Mutational analysis of a nanobody against a Streptomyces CdiI protein

The target is a CdiI immunity protein domain-containing protein from Streptomyces.

Target sequence: MNKQLETFIQTYLNLEQAYDTSGYLRPTLMAFDESYVQQVREGLSQVLAERSLSVEDYERLSDIEFPENESLYDYLQSMYAYLFEDRPAQPAPPE

Starting nanobody, numbered sequentially like the target: DVQLQASGGGSVQAGGSLRLSCVASQNISDFPIVGWYRQVPGSQRERVALILRDIIIYAGSVEGRFTISRDNAKNSIYLQMNNLKPEDSAVYYCRAASPVGYWGQGTQVTVSS

Backbone model:
Amino acid sequence: MNKQLETFIQTYLNLEQAYDTSGYLRPTLMAFDESYVQQVREGLSQVLAERSLSVEDYERLSDIEFPENESLYDYLQSMYAYLFEDRPAQPAPPE
Amino acid sequence: DVQLQASGGGSVQAGGSLRLSCVASQNISDFPIVGWYRQVPGSQRERVALILRDIIIYAGSVEGRFTISRDNAKNSIYLQMNNLKPEDSAVYYCRAASPVGYWGQGTQVTVSS
């Protein structure tokens, strides 16, 4: 997993931030450099394609516990669509 | 490491005003995202106001009463707080991000009825 995606998860998808689904997250990401945004996009695409991020690793980065891999990857797929594919609503993590 | 020094907190009566300041140890123009958060004991920090390059976003509870600004020449971020309410009482933290985020140490705001 690239460092840009790791930083994004730790800083913006963590326990303090991820439950605020008021719509500020996409504008927040897009405020950074185009190269950073592209690296986050590519990193998330790779994680989704390879399913290379475990529930345990995600919890270590985010402090958010997903009950199983399927719920994590449904969330990450929805997050990709929100950030990069014009889905209007930000997904929320469990609970 | 970037250091952020928040100040300007204090005690005021409801309806009063305060101006918070946050001075950065490095060039604040390097941070496309700056903002203010607040925290009451037992709760997580909540977003109060953000500057996202040229977009400004406020929490609904403070919109119309608070104004965030930045002065890159002074390496400073400000929060003008008008018409303060007791529910605005919290420790206020400034933040700057590029995208790694840095926090100030906080300044206490106490609004009495």

All structures are computed rather than measured, so every effect on binding is a prediction.

The first step applies P32M, R53V and I57V to the starting design, which serves as the template until a variant outranks it. Binder Pro32 rests on target Phe32, and binder Ile57 on target Tyr24. Binder Arg53 hydrogen-bonds to the backbone of target Ala31 and forms a salt bridge with target Asp33. The variant ranks far lower. It has no reliable modelled pose, and the three mutations cannot be judged separately.

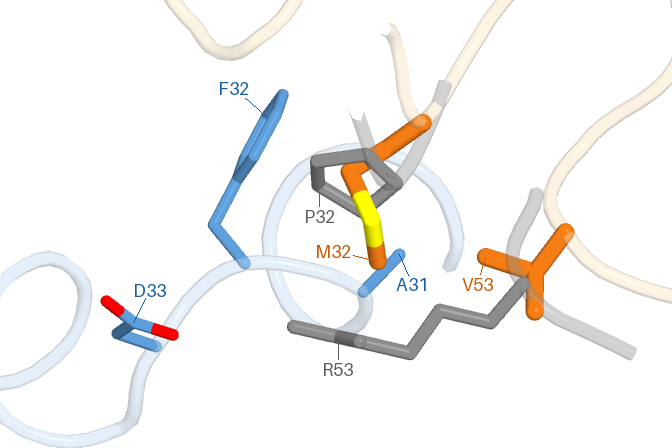
P32M and R53V beside target Ala31, Phe32 and Asp33, with old side chains gray, new ones orange and target residues blue. The close-ups each come from a single predicted structure, whose polar contacts are dashed; some don't hold up in repeat predictions, and the text doesn't count them.

L50M replaces a CDR2 leucine that has no consistent target contact. Predicted binding is essentially unchanged, and the template stays. Met50 lies against target Tyr24, but this contact brings no evident benefit.

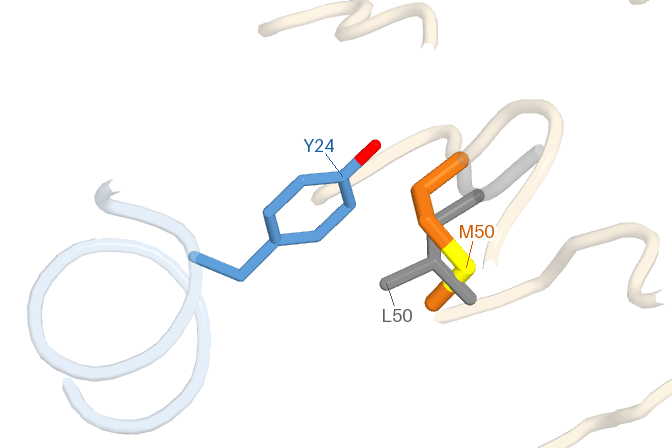
L50M beside target Tyr24.

The next step combines L52I and R95K. In CDR2, Leu52 sits against target Pro27, while Arg95 in CDR3 grazes target Thr11 and Gln17. The variant outperforms the template in silico and replaces it. Ile52 keeps the Pro27 contact, Lys95 brushes target Tyr12, and binder framework Tyr37 now packs against and hydrogen-bonds to target Gln17. That bond may explain the gain, though either mutation could be responsible.

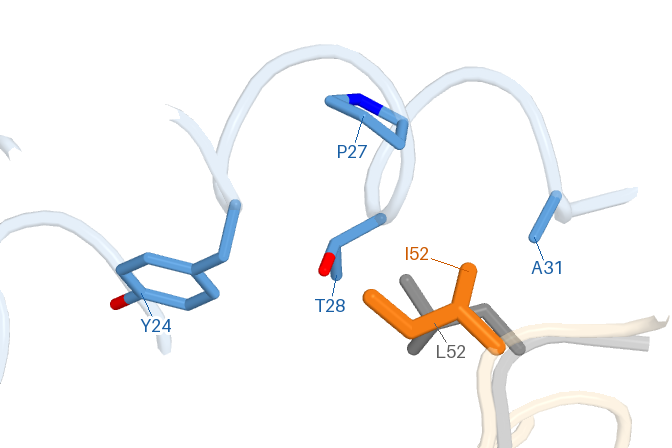
L52I among target Tyr24, Pro27, Thr28 and Ala31.

P99L alters a CDR3 proline that nestles against target Phe32 and Tyr36 and hydrogen-bonds through its backbone to target Tyr12. The result is a much poorer predicted binder. No convincing complex emerges, which suggests that the rigid proline ring both fits the aromatic patch and shapes the loop.

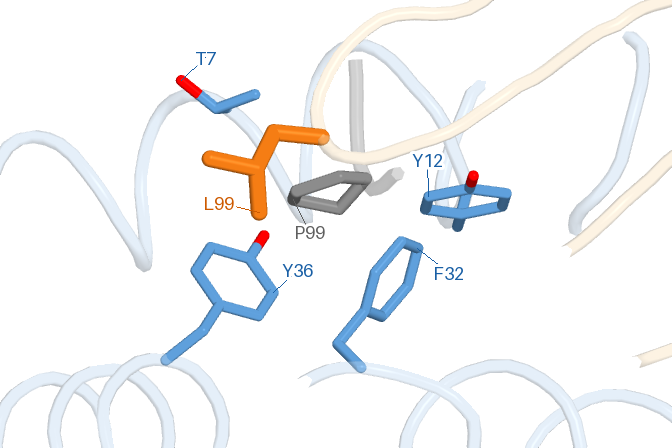
P99L with target Thr7, Tyr12, Phe32 and Tyr36.

L50S and R53L follow. In the current template, Leu50 touches target Tyr24, and Arg53 contacts target Ala31 and bonds to its backbone. This pair comes out behind in the prediction. Ser50 and Leu53 keep the same neighbors, but a leucine side chain cannot donate the hydrogen bond, a plausible cost that is not isolated here.

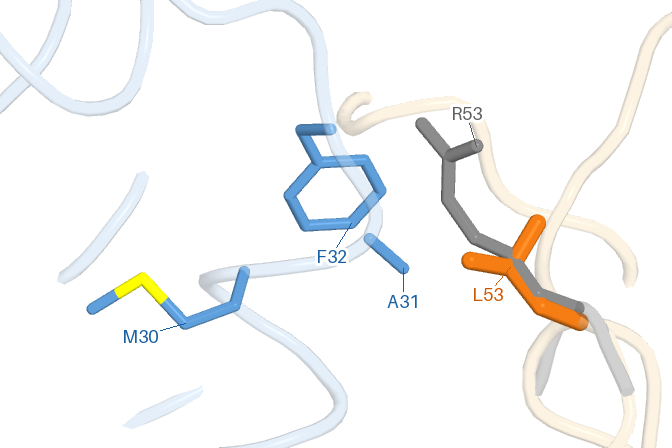
R53L near target Met30, Ala31 and Phe32.

L50Y and S98V change the leucine on target Tyr24 and a CDR3 serine at the edge of target Phe32. The modelled interaction gets weaker. Tyr50 only skims Tyr24, Val98 remains peripheral, and binder Gln44 loses contact with target Leu15. The larger ring may fit poorly, although the valine could also contribute.

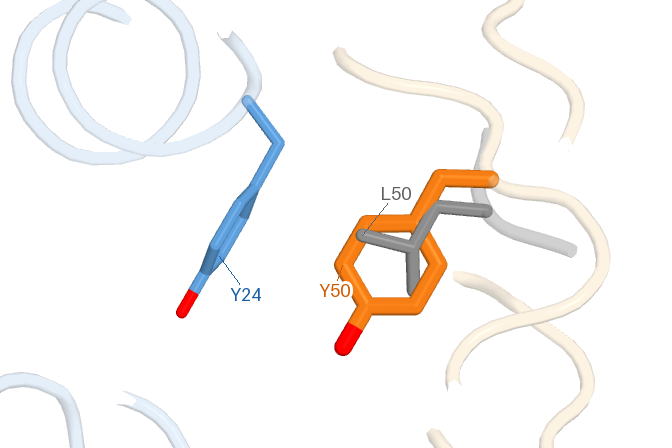
L50Y next to target Tyr24.

I52S puts a small polar residue in place of the isoleucine on target Pro27. It underperforms in silico. Ser52 makes only glancing contact with target Pro27, Thr28 and Ala31, and binder Tyr37 no longer packs against target Gln17. Serine probably offers too little nonpolar surface to cover this stretch of helix.

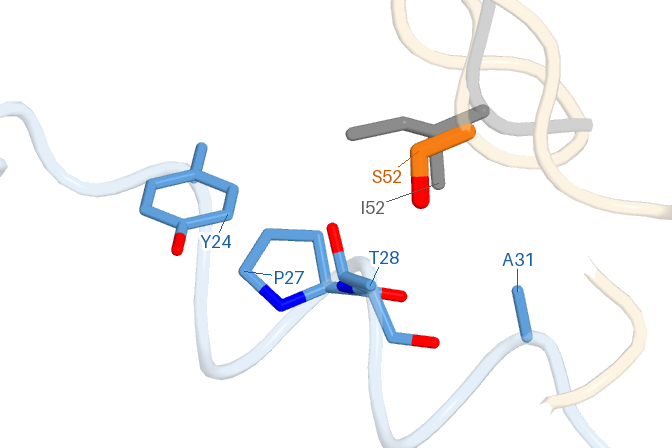
I52S facing target Tyr24, Pro27, Thr28 and Ala31.

I52L, S98G and V100R are tested together. Ile52 covers target Pro27, while Ser98 and Val100 lightly touch target Phe32 and Thr7, respectively. The variant falls far behind in the prediction. Its placement on the target is uncertain. Leu52 was tolerated in the starting design, so added flexibility or charge in CDR3 is the likelier cause.

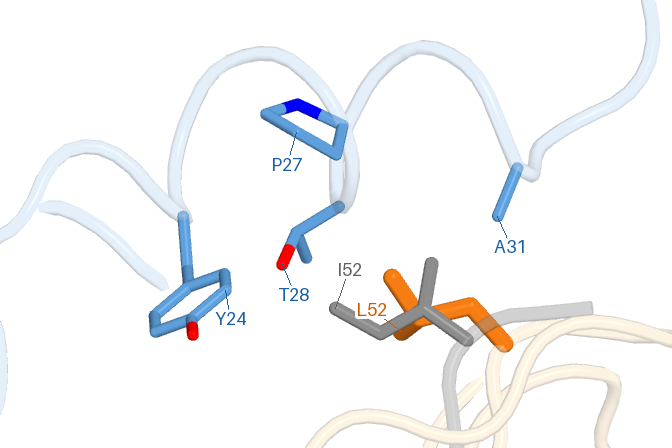
I52L with target Tyr24, Pro27, Thr28 and Ala31.

I52Y and A97Y introduce aromatic rings at the isoleucine on target Pro27 and at a CDR3 alanine bordering target Tyr12 and Phe32. This design ranks much lower. No dependable pose is found, perhaps because one or both tyrosines crowd the interface.

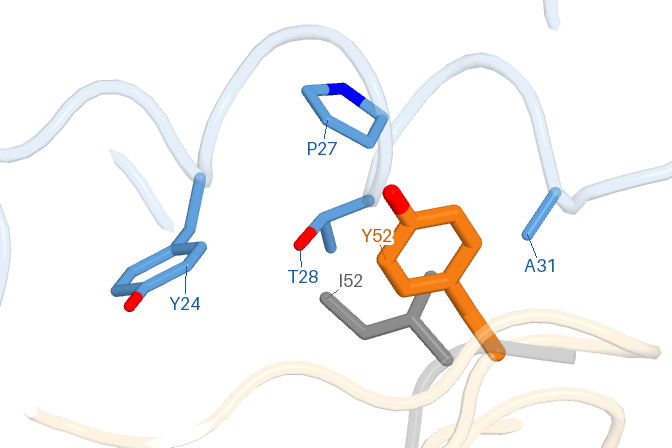
I52Y beside target Tyr24, Pro27, Thr28 and Ala31.

P32I accompanies the reversions I52L and K95R. Pro32 in CDR1 lies on target Ala31 and Phe32, Ile52 on target Pro27, and Lys95 just reaches target Tyr12. The modelled interaction becomes much weaker. Ile32 and Leu52 retain those partners, and Arg95 hydrogen-bonds to target Gln17 and the Thr11 backbone. Binder Leu50 and Arg53 lose some packing, but the contacts do not explain so large a drop.

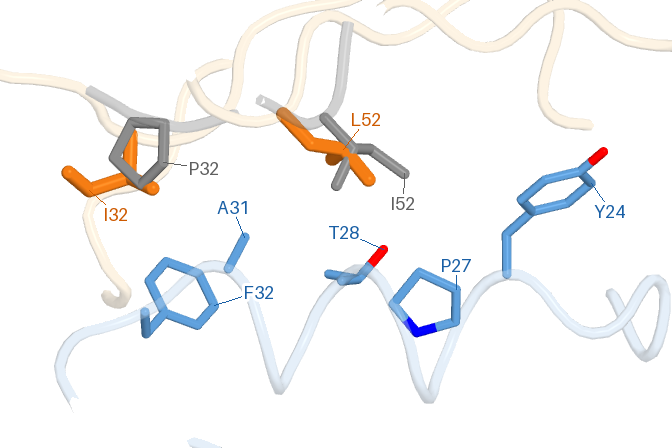
I52L and P32I with target Tyr24, Pro27, Thr28, Ala31 and Phe32.

I52L and K95R, at the same sites by target Pro27 and Tyr12, are next paired with G101D, which replaces a CDR3 glycine grazing target Thr11. The combination underperforms by a wide margin in silico. Arg95 bonds to Tyr12 and Asp101 presses against Thr11, but binder Tyr37 loses its hold on target Gln17. The new contacts may come at the expense of the framework's fit.

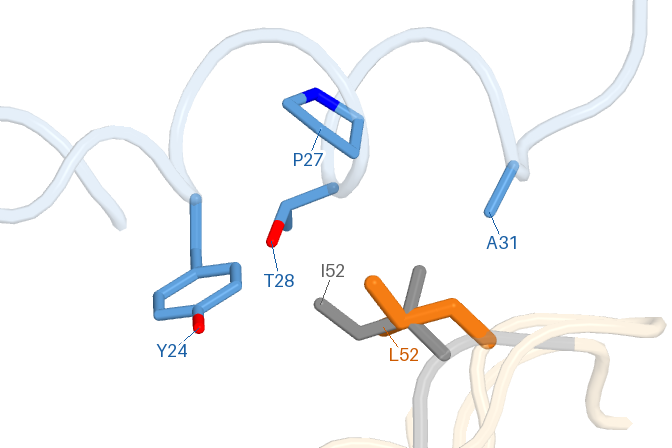
I52L near target Tyr24, Pro27, Thr28 and Ala31.

Another step joins I33L, I55H and P99A. Ile33 in CDR1 contacts target Thr28, Ala31 and Phe32, and Ile55 in CDR2 brushes target Pro27. Pro99 engages target Tyr12, Phe32 and Tyr36. The variant is a far poorer predicted binder. As with P99L, the pose is unresolved, which points to the missing proline without clearing the other mutations.

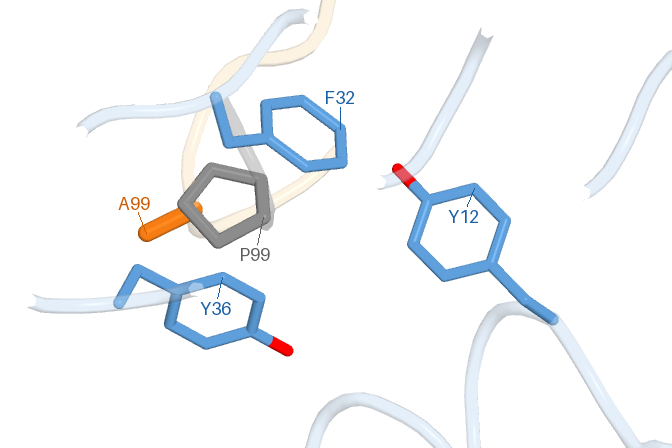
P99A, laid onto the template's pose, with target Tyr12, Phe32 and Tyr36.

I33F enlarges the binder side chain that meets target Thr28, Ala31 and Phe32. It ranks about level with the template and is not carried forward. Phe33 keeps Thr28 and Phe32 but gives up Ala31, so an aromatic ring seems to be accommodated without advantage.

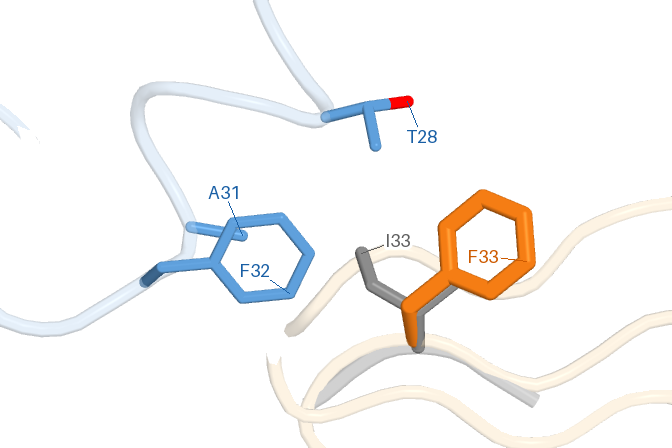
I33F against target Thr28, Ala31 and Phe32.

I33V trims one carbon from the same isoleucine on target Thr28, Ala31 and Phe32. The variant comes out ahead in the prediction and becomes the template. Val33 also gives up Ala31, while binder Ala97 now settles against target Phe32. Since phenylalanine is tolerated, simple relief of crowding is an unlikely explanation, but valine may let CDR3 sit more favorably.

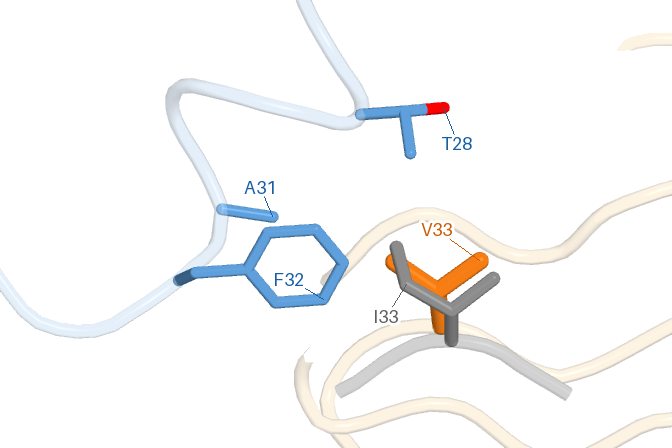
I33V against target Thr28, Ala31 and Phe32.

P32E places a negative charge where the binder's proline meets target Ala31 and Phe32. The design ranks far lower. It yields no trustworthy pose. Methionine and isoleucine here also belonged to much poorer variants, so losing the proline's shape and rigidity may matter as well as charge.

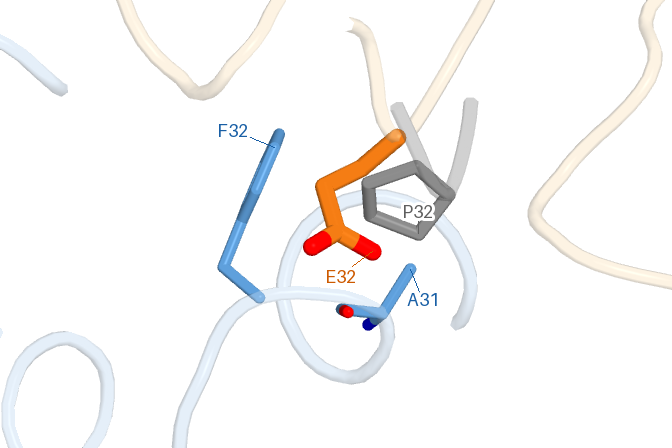
P32E beside target Ala31 and Phe32.

A97D substitutes aspartate for the alanine now resting on target Phe32. The modelled interaction gets stronger, and the mutation enters the template. Asp97 keeps that contact and both touches and hydrogen-bonds to target Tyr12, although binder Pro99 loses its own bond to that residue. A short carboxylate probably suits the tyrosine hydroxyl at the rim of the aromatic patch.

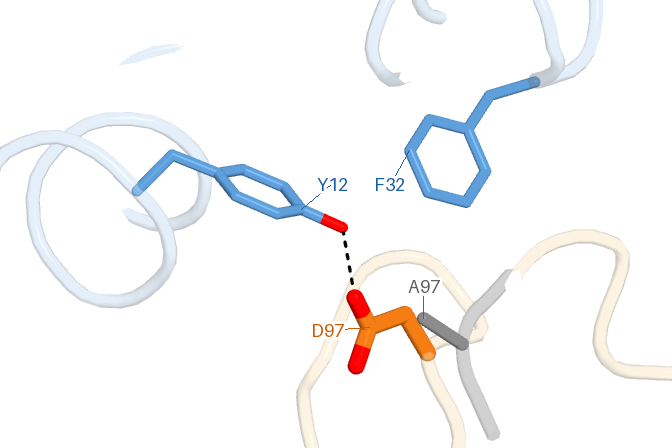
A97D with target Tyr12 and Phe32.

I55L, S98N and G101A alter peripheral binder positions. Ile55 has no steady contact in this template, Ser98 skims target Phe32, and Gly101 skims target Thr11. The variant is a better predicted binder, and all three mutations are kept. Leu55 packs against target Pro27, Asn98 and Ala101 stay marginal, and binder Pro99 regains its backbone bond to target Tyr12. Either new contact could help, and no single mutation can be credited.

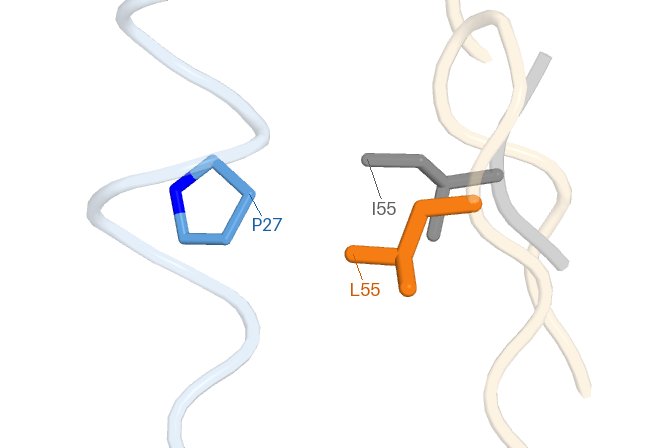
I55L beside target Pro27.

This last template is the best design overall. It carries I33V, L52I, I55L, R95K, A97D, S98N and G101A, ranks far above the start, and has a confidently predicted interface.

Final sequence: DVQLQASGGGSVQAGGSLRLSCVASQNISDFPVVGWYRQVPGSQRERVALIIRDLIIYAGSVEGRFTISRDNAKNSIYLQMNNLKPEDSAVYYCKADNPVAYWGQGTQVTVSS

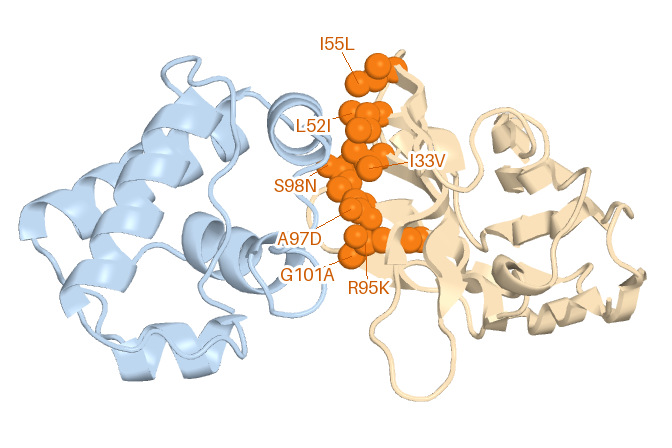
The final complex, with the target pale blue, the binder pale orange and side chains that differ from the start as orange spheres.

For this target, the predictions favor compact nonpolar side chains around its Phe32: binder Pro32, Val33 and Pro99, the last also reaching target Tyr36. Target Tyr12 takes hydrogen bonds from binder Asp97 and the Pro99 backbone. Along the target helix, aliphatic CDR2 residues are favored, with Ile52 and Leu55 on target Pro27 and Leu50 and Ile57 on target Tyr24, while binder Arg53 bonds to the backbone of target Ala31.

The framework, never mutated here, supplies the remaining polar contacts. Binder Tyr37 bonds to target Gln17, and binder Gln44 and Arg45 meet target Glu16, the arginine through a salt bridge. Binder Arg47 pairs with target Asp20 and Ser22.

The predictions argue most clearly against replacing binder Pro32 or Pro99, or shrinking position 52 to serine. Less certainly, since these were tested only in combination, they disfavor removing Arg53, placing tyrosine at 50, 52 or 97, and introducing arginine at 100 or aspartate at 101.